Interviewer: The target is a CinA C-terminal domain-containing protein from an unclassified Porphyromonas.

Its sequence, possibly a single domain, is: MEELIERIHTLCLKTKLTLATAESCTGGRLASLLTSISGASNVFRSGVIAYSADCKTSLLGVSADLITKHTVVSSEVAEAMACGVTQLIKADIGLATTGIAGPTGGTKQTPVGSVWIALNYREKTSSRLLHLSGNRAEIIEQTCHELLTELRQMLQTLADE

The starting nanobody is: QVQLVETGGGLVQPGGSLRLSCTASGFTFNVFGVTWYRQAPGKQRELVAVIFIKFGITNYTDSVRGRFTISRDNTKNMVYLQMNSLKPEDTAVYYCNVSNNSSWGQGTQVTVSS

Structure prediction before any mutation:
């Protein structure tokens, strides 16, 4: 994890790109990781913990109709969170997490460990559903690792252009 | 885990061209990036090209830059590697994969020989 965070910060400085986070199930862990090294303020601008459904609307501008139609554990809500935090914070990249960290809250259709991750860059958004196992803390940590790995790969590609 | 399928390899003379295809069996690419790799006999698998599908961002290893083009077909759920001006050193098994996927396809053999 430490090497991944250091690499992300180095690449963000090289590409002159800034980050914002919109967290639900990760509860601030993603922001904590991104701020874990000296000089983080040059790269990480801010994060929002939009833990309840109504706070996703009021803080990040996620449509209440979108939440009703798709639930908070959806690609649509995750992407809206990433886009909303990018616009709110005026960062270059917005990162979002929403899902079921457990041990409760799962269903057959959306079991514990179902987590959407999303990334917004230049008004385009991509997302992926994770199928994670382990306890609550392990699911949260794996979620952060998966999203930060995607971010590092995209930043490396941009840096090599 | 995602099941990848590579096609389009073959035998070609130096200076020739091939187009490789990558698809995910049984679902649409809902991933940030797709990467082509290659592995020559007795060598480590190396990155060749990457595309971030939604962002349209691409990059290449230096030895193929200007000769290879990675692209996607928005309508067919496919990622392509167009290989032009092929050289004997491009001979390898070519694989595609996505981030954090440990399952590899069979790959497709590319052989460049006179």
């Amino acid at each position: 994890m430490e090497e991944l965070i250091e690499r992300i910060h180095t690449l963000c400085l090289k590409t002159k790109l800034t980050l914002a986070t919109a967290e639900s199930c990760t509860g601030g862990r993603l922001a904590s990781l991104l701020t874990s090294i000296s000089g983080a303020s040059n790269v990480f601008r801010s994060g929002v913990i939009a833990y309840s459904a109504d706070c996703k609307t009021s803080l990040l501008g996620v449509s209440a109709d979108l939440i009703t139609k798709h639930t908070v554990v959806s690609s649509e809500v995750a992407e809206a969170m990433a886009c909303g935090v990018t616009q709110l914070i005026k960062a270059d990249i917005g990162l979002a997490t929403t899902g079921i960290a457990g041990p409760t809250g799962g269903t057959k259709q959306t079991p514990v460990g179902s987590v959407w991750i999303a990334l917004n860059y230049r008004e385009k958004t991509s997302s992926r559903l994770l199928h994670l196992s382990g306890n609550r803390a392990e699911i949260i940590e794996q979620t952060c690792h998966e999203l930060l790995t995607e971010l590092r790969q995209m930043l490396q590609t941009l840096a090599d252009e | 885990q995602v099941q990848l399928v590579e096609t389009g390899g073959g035998l070609v003379q130096p200076g020739g061209s091939l187009r490789l295809s990558c698809t995910a069996s049984g679902f649409t690419f809902n991933v940030f990036g797709v990467t082509w790799y290659r592995q020559a006999p007795g060598k480590q698998r190396e990155l060749v090209a990457v595309i971030f599908i939604k962002f349209g961002i691409t990059n290449y290893t230096d030895s193929v830059r200007g000769r290879f083009t990675i692209s996607r077909d928005n309508t067919k759920n496919m990622v392509y590697l167009q290989m032009n001006s092929l050289k004997p050193e491009d001979t390898a098994v070519y694989y595609c994969n996505v981030s954090n996927n440990s399952s590899w396809g069979q790959g497709t053999q590319v052989t460049v020989s006179s």

Where is the site?

Designer: It spans strand residues between W116 and R128 of the target and a helical stretch around E150 to L158. Numbering is sequential along each chain, not by an antibody scheme. Every structure and change in binding here is predicted rather than measured.

Interviewer: What does the first trial, F32Y in CDR1, do?

Designer: It ranks far lower than the start. The binder's F32 sits between strand and helix, against target A118, L119, S126, S127 and E150. Tyrosine yields no reliable pose, so perhaps its hydroxyl does not fit.

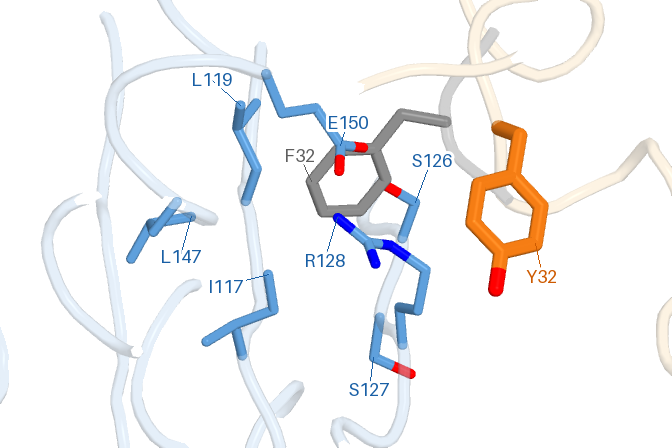
F32Y near target L119, S126 and E150, with the old side chain gray, the new one orange and target residues blue. Dashes in these pictures mark polar contacts in a single prediction; some don't hold up in repeat predictions, and the text doesn't count them.

Interviewer: And I57V, in CDR2?

Designer: It comes out behind, leaving the start as the incumbent, the best design so far. Valine, one carbon smaller, keeps target T157 and L158 but loses Y121 and M154, probably covering less hydrophobic surface.

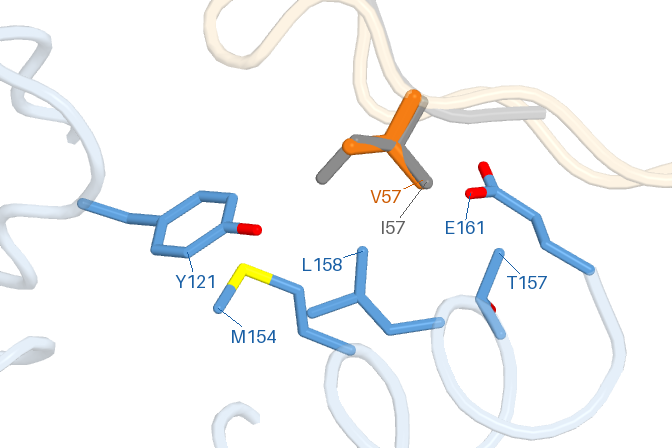
I57V with target Y121, M154, T157 and L158.

Interviewer: How does G33R in CDR1 fare?

Designer: It ranks higher and becomes the incumbent. Glycine has no steady contact, whereas arginine forms a salt bridge with target E150 and lies against Q153. The binder's N30 also gains target W116 and S127, though some helix contacts elsewhere lapse. Pairing the acid plausibly explains the gain.

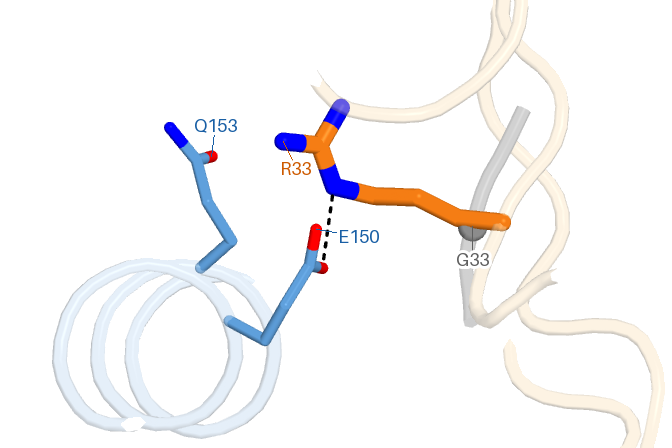
G33R with target E150 and Q153.

Interviewer: What about F52W in CDR2 with S99D in CDR3?

Designer: The pair comes out ahead, and both are carried forward. Tryptophan keeps the contacts with target Q153, M154 and T157 and adds a hydrogen bond to T157. Aspartate trades serine's hydrogen bond to target E150 for a salt bridge with R128, while sitting near E150's like charge. Either edit, or both, could be responsible.

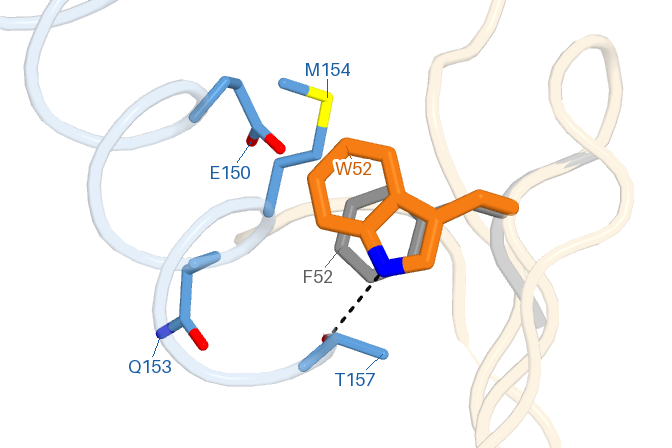
F52W with target Q153, M154 and T157.

Interviewer: What happens with F55L in CDR2?

Designer: It ranks about level, so the incumbent stays. Leucine loses target L119 and Y121 but retains K124, T125, S126 and M154. New contacts elsewhere, including a salt bridge from binder K54 to target E79, may compensate.

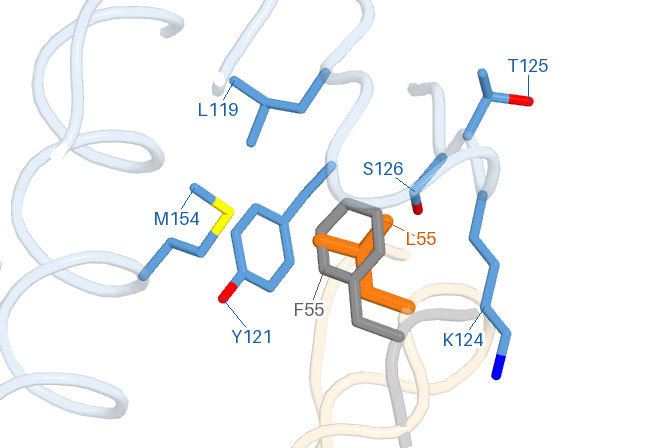
F55L with target L119, Y121, K124 and M154.

Interviewer: And K54H, next door?

Designer: The ranking hardly moves, and lysine stays. Histidine keeps target S126 and lets go of T125, suggesting that contact contributes little.

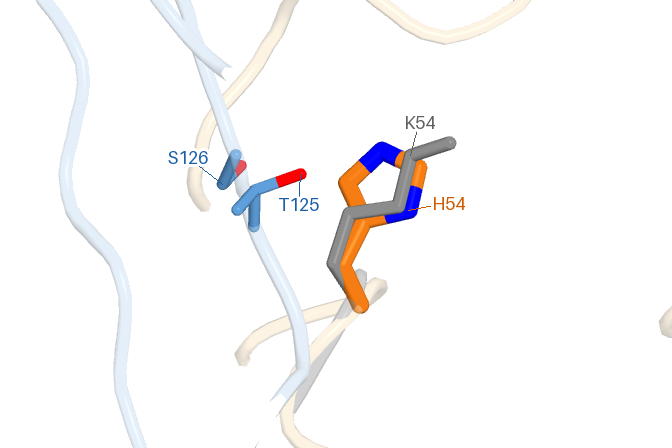
K54H with target T125 and S126.

Interviewer: How do R33S and K54L do together?

Designer: They fall far behind the incumbent, with no trustworthy pose. Serine cannot replace arginine's salt bridge to target E150, a plausible cause, but the lysine resting on target T125 and S126 changes too, so the blame cannot be assigned.

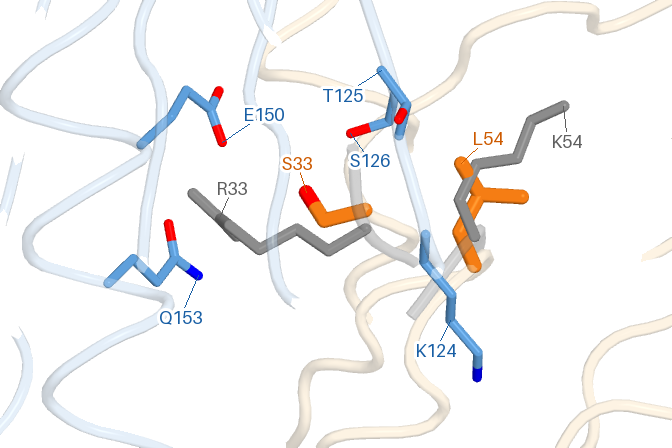
R33S and K54L with target T125, S126, E150 and Q153.

Interviewer: What does F32L do?

Designer: It ranks much lower. Leucine retains most of the ring's neighbours but misses target I117, and binder V31 loses its backbone hydrogen bond to target S126. Hydrophobicity alone seems insufficient: the flat ring may both fill the space and position the loop.

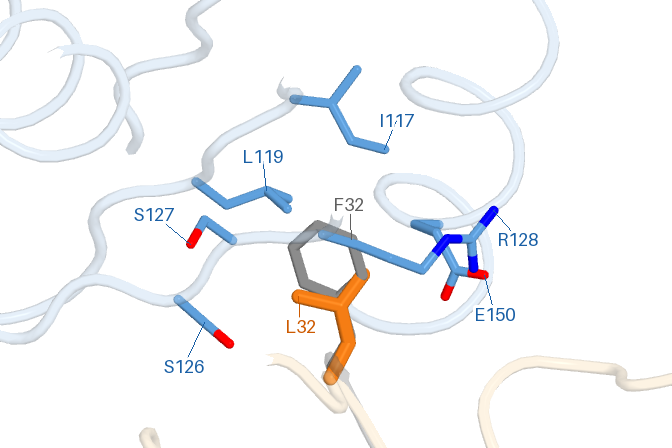
F32L with target I117, L119, S126 and E150.

Interviewer: And I57L?

Designer: It roughly ties and is not kept. In this incumbent, isoleucine touches target T157 and L158, while leucine touches only L158. An equally large hydrophobic side chain appears to serve here.

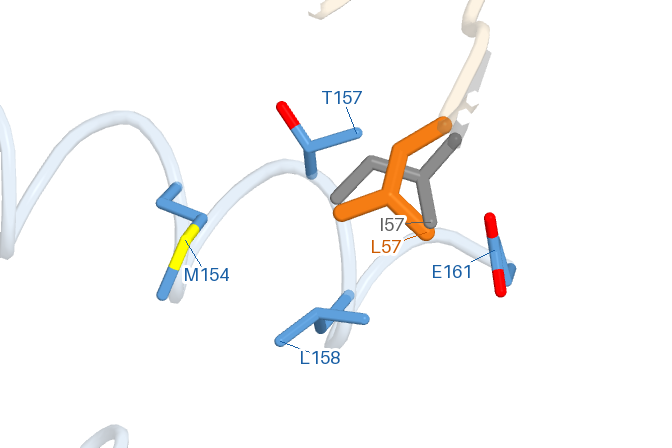
I57L with target T157 and L158.

Interviewer: What about T58G in CDR2?

Designer: There is no clear change in rank, and threonine remains. Both residues only graze target T157, so removing the side chain probably sacrifices little.

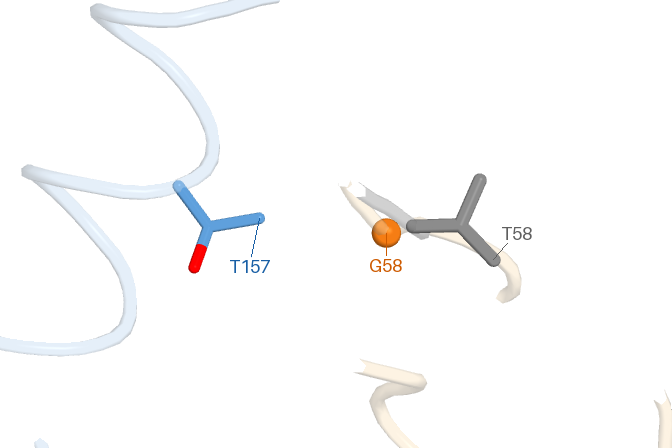
T58G with target T157.

Interviewer: How does a trial combining R33L and F55P turn out?

Designer: Far behind in the prediction, and without a dependable pose. Leucine removes the charge facing target E150. Proline removes the aromatic ring spanning the target's strands and M154, and also constrains the backbone. Either could be damaging.

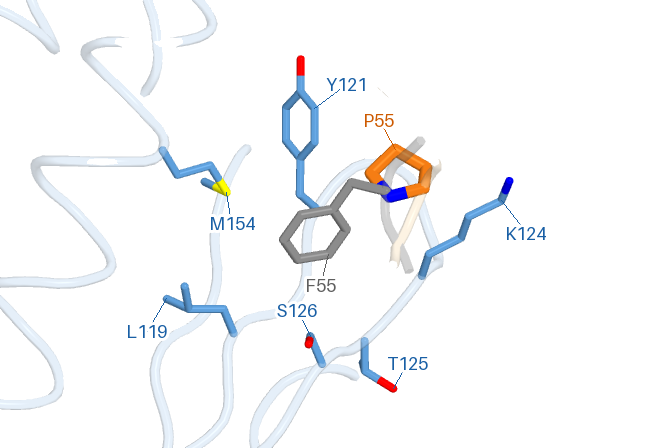
F55P, laid onto the earlier design's pose, with target L119, Y121 and M154.

Interviewer: What comes of F32Q?

Designer: A far lower rank. Glutamine only brushes target S126, S127 and E150, and the pose shifts. The binder loses R33's salt bridge, V31's backbone hydrogen bond and N30's contact with target W116. A flexible polar side chain apparently cannot anchor CDR1 as phenylalanine does.

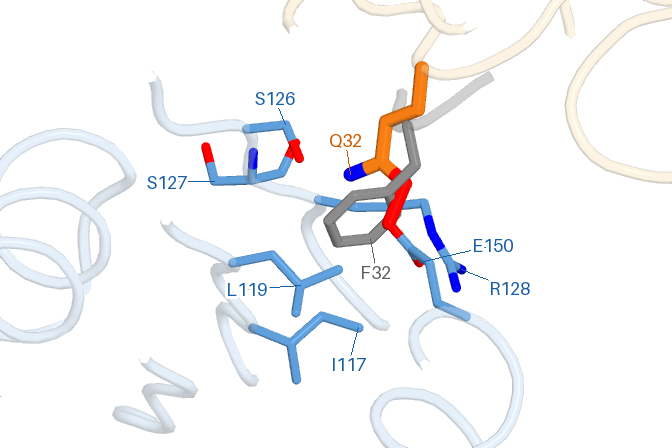
F32Q with target L119, S126, S127 and E150.

Interviewer: And N59G, in CDR2?

Designer: It comes out ahead and joins the incumbent. Asparagine hydrogen-bonds to target D160, whereas glycine merely skims T157 and E161. These contacts do not explain the gain, though extra backbone freedom might.

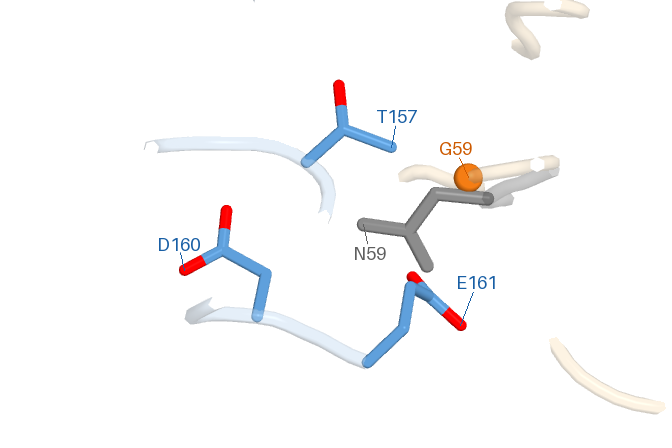
N59G with target T157, D160 and E161.

Interviewer: What does the reversal W52F do?

Designer: It ranks about the same, so tryptophan stays. Phenylalanine still covers target Q153, M154 and T157. The hydrogen bond to T157 goes, as does binder V31's to target S126, while binder I57 gains target M154. Either aromatic ring seems adequate in this background.

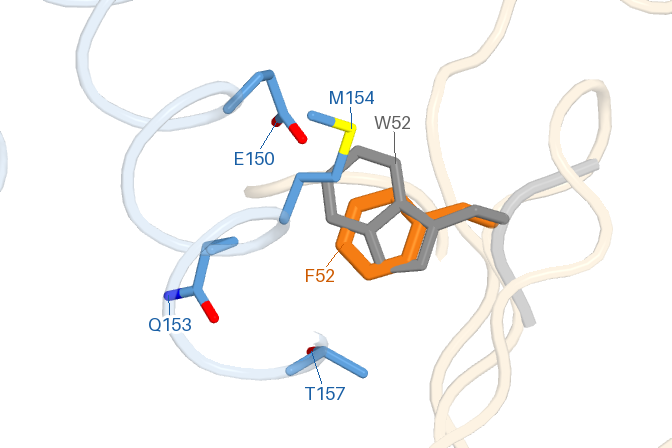
W52F with target Q153, M154 and T157.

Interviewer: What if K54H and F55L come together?

Designer: They come out about even with the incumbent, and neither is adopted. As in their separate trials, histidine gives up target T125, and leucine gives up L119 and Y121. This part of the loop looks tolerant of modest losses in contact.

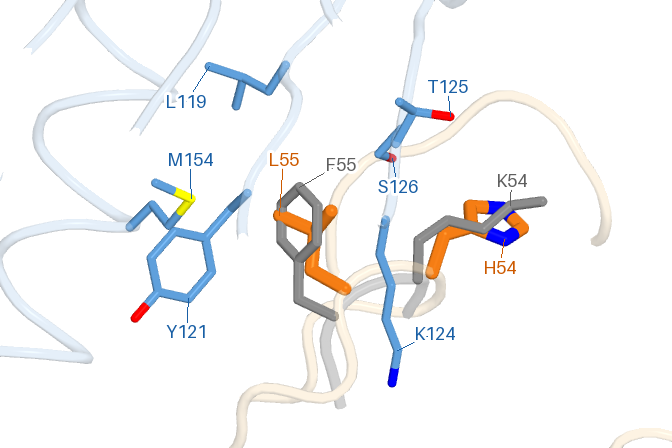
K54H and F55L with target L119, Y121, T125 and S126.

Interviewer: And K54Q?

Designer: The rank is essentially unchanged, and lysine is retained. Glutamine rests on the same target residues, T125 and S126, so a positive charge seems unnecessary here.

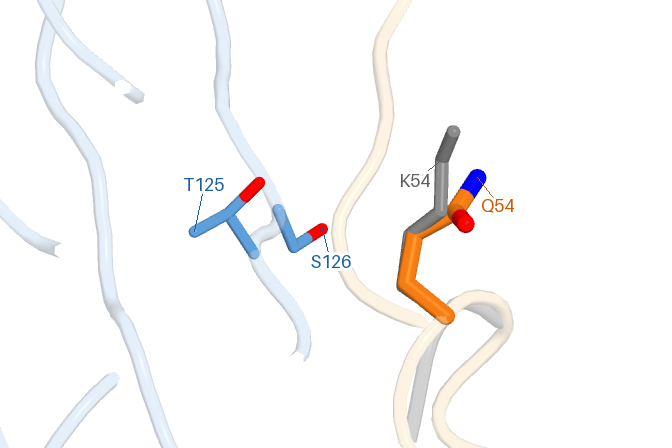
K54Q with target T125 and S126.

Interviewer: How does F32Y fare on the present incumbent?

Designer: It ranks far lower again. Tyrosine keeps target S126, S127 and E150 but loses I117, L119 and R128, and the hydrogen bonds from binder V31 and W52 disappear. The hydroxyl probably stops the ring from seating fully.

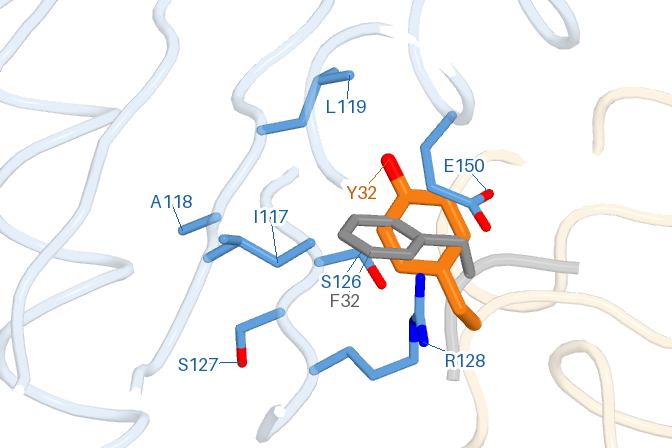
F32Y with target I117, L119, R128 and E150.

Interviewer: Which design is best overall?

Designer: The one carrying G33R, F52W, N59G and S99D. It ranks far higher than the start, with a confidently predicted interface.

Its sequence is: QVQLVETGGGLVQPGGSLRLSCTASGFTFNVFRVTWYRQAPGKQRELVAVIWIKFGITGYTDSVRGRFTISRDNTKNMVYLQMNSLKPEDTAVYYCNVDNNSSWGQGTQVTVSS

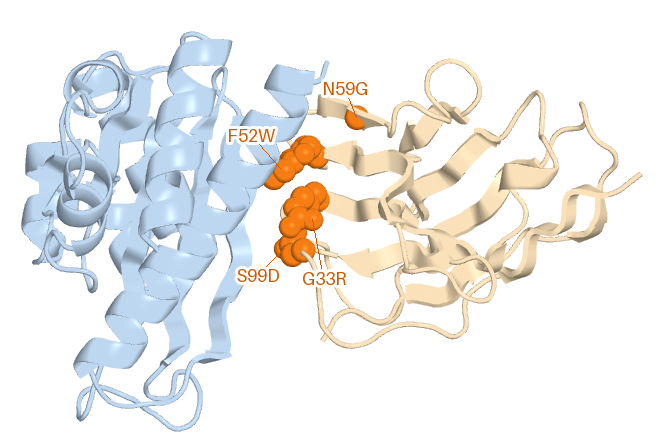
The final complex, target pale blue and binder pale orange, with side chains that differ from the start as orange spheres.

Interviewer: What does this target want from a binder?

Designer: Above all, the predictions favor phenylalanine at binder position 32, lodged between the target's strand and helix. Tyrosine, leucine and glutamine all fall far behind. Beside it they favor arginine at 33, paired with target E150.

In CDR2 they favor hydrophobic cover: either tryptophan or phenylalanine at 52 over the target's helix, phenylalanine or leucine at 55, and isoleucine or leucine at 57. Glycine is preferred to asparagine at 59, while 54 accepts lysine, histidine or glutamine, and 58 tolerates losing its side chain. Aspartate at 99 pairs with target R128, though its own contribution is never isolated. In the final model, binder framework residues Y60 and R65 also engage target E161.

For predicted binding, avoid replacing F32, shrinking I57 to valine, and the combinations that remove R33 while placing leucine at 54 or proline at 55.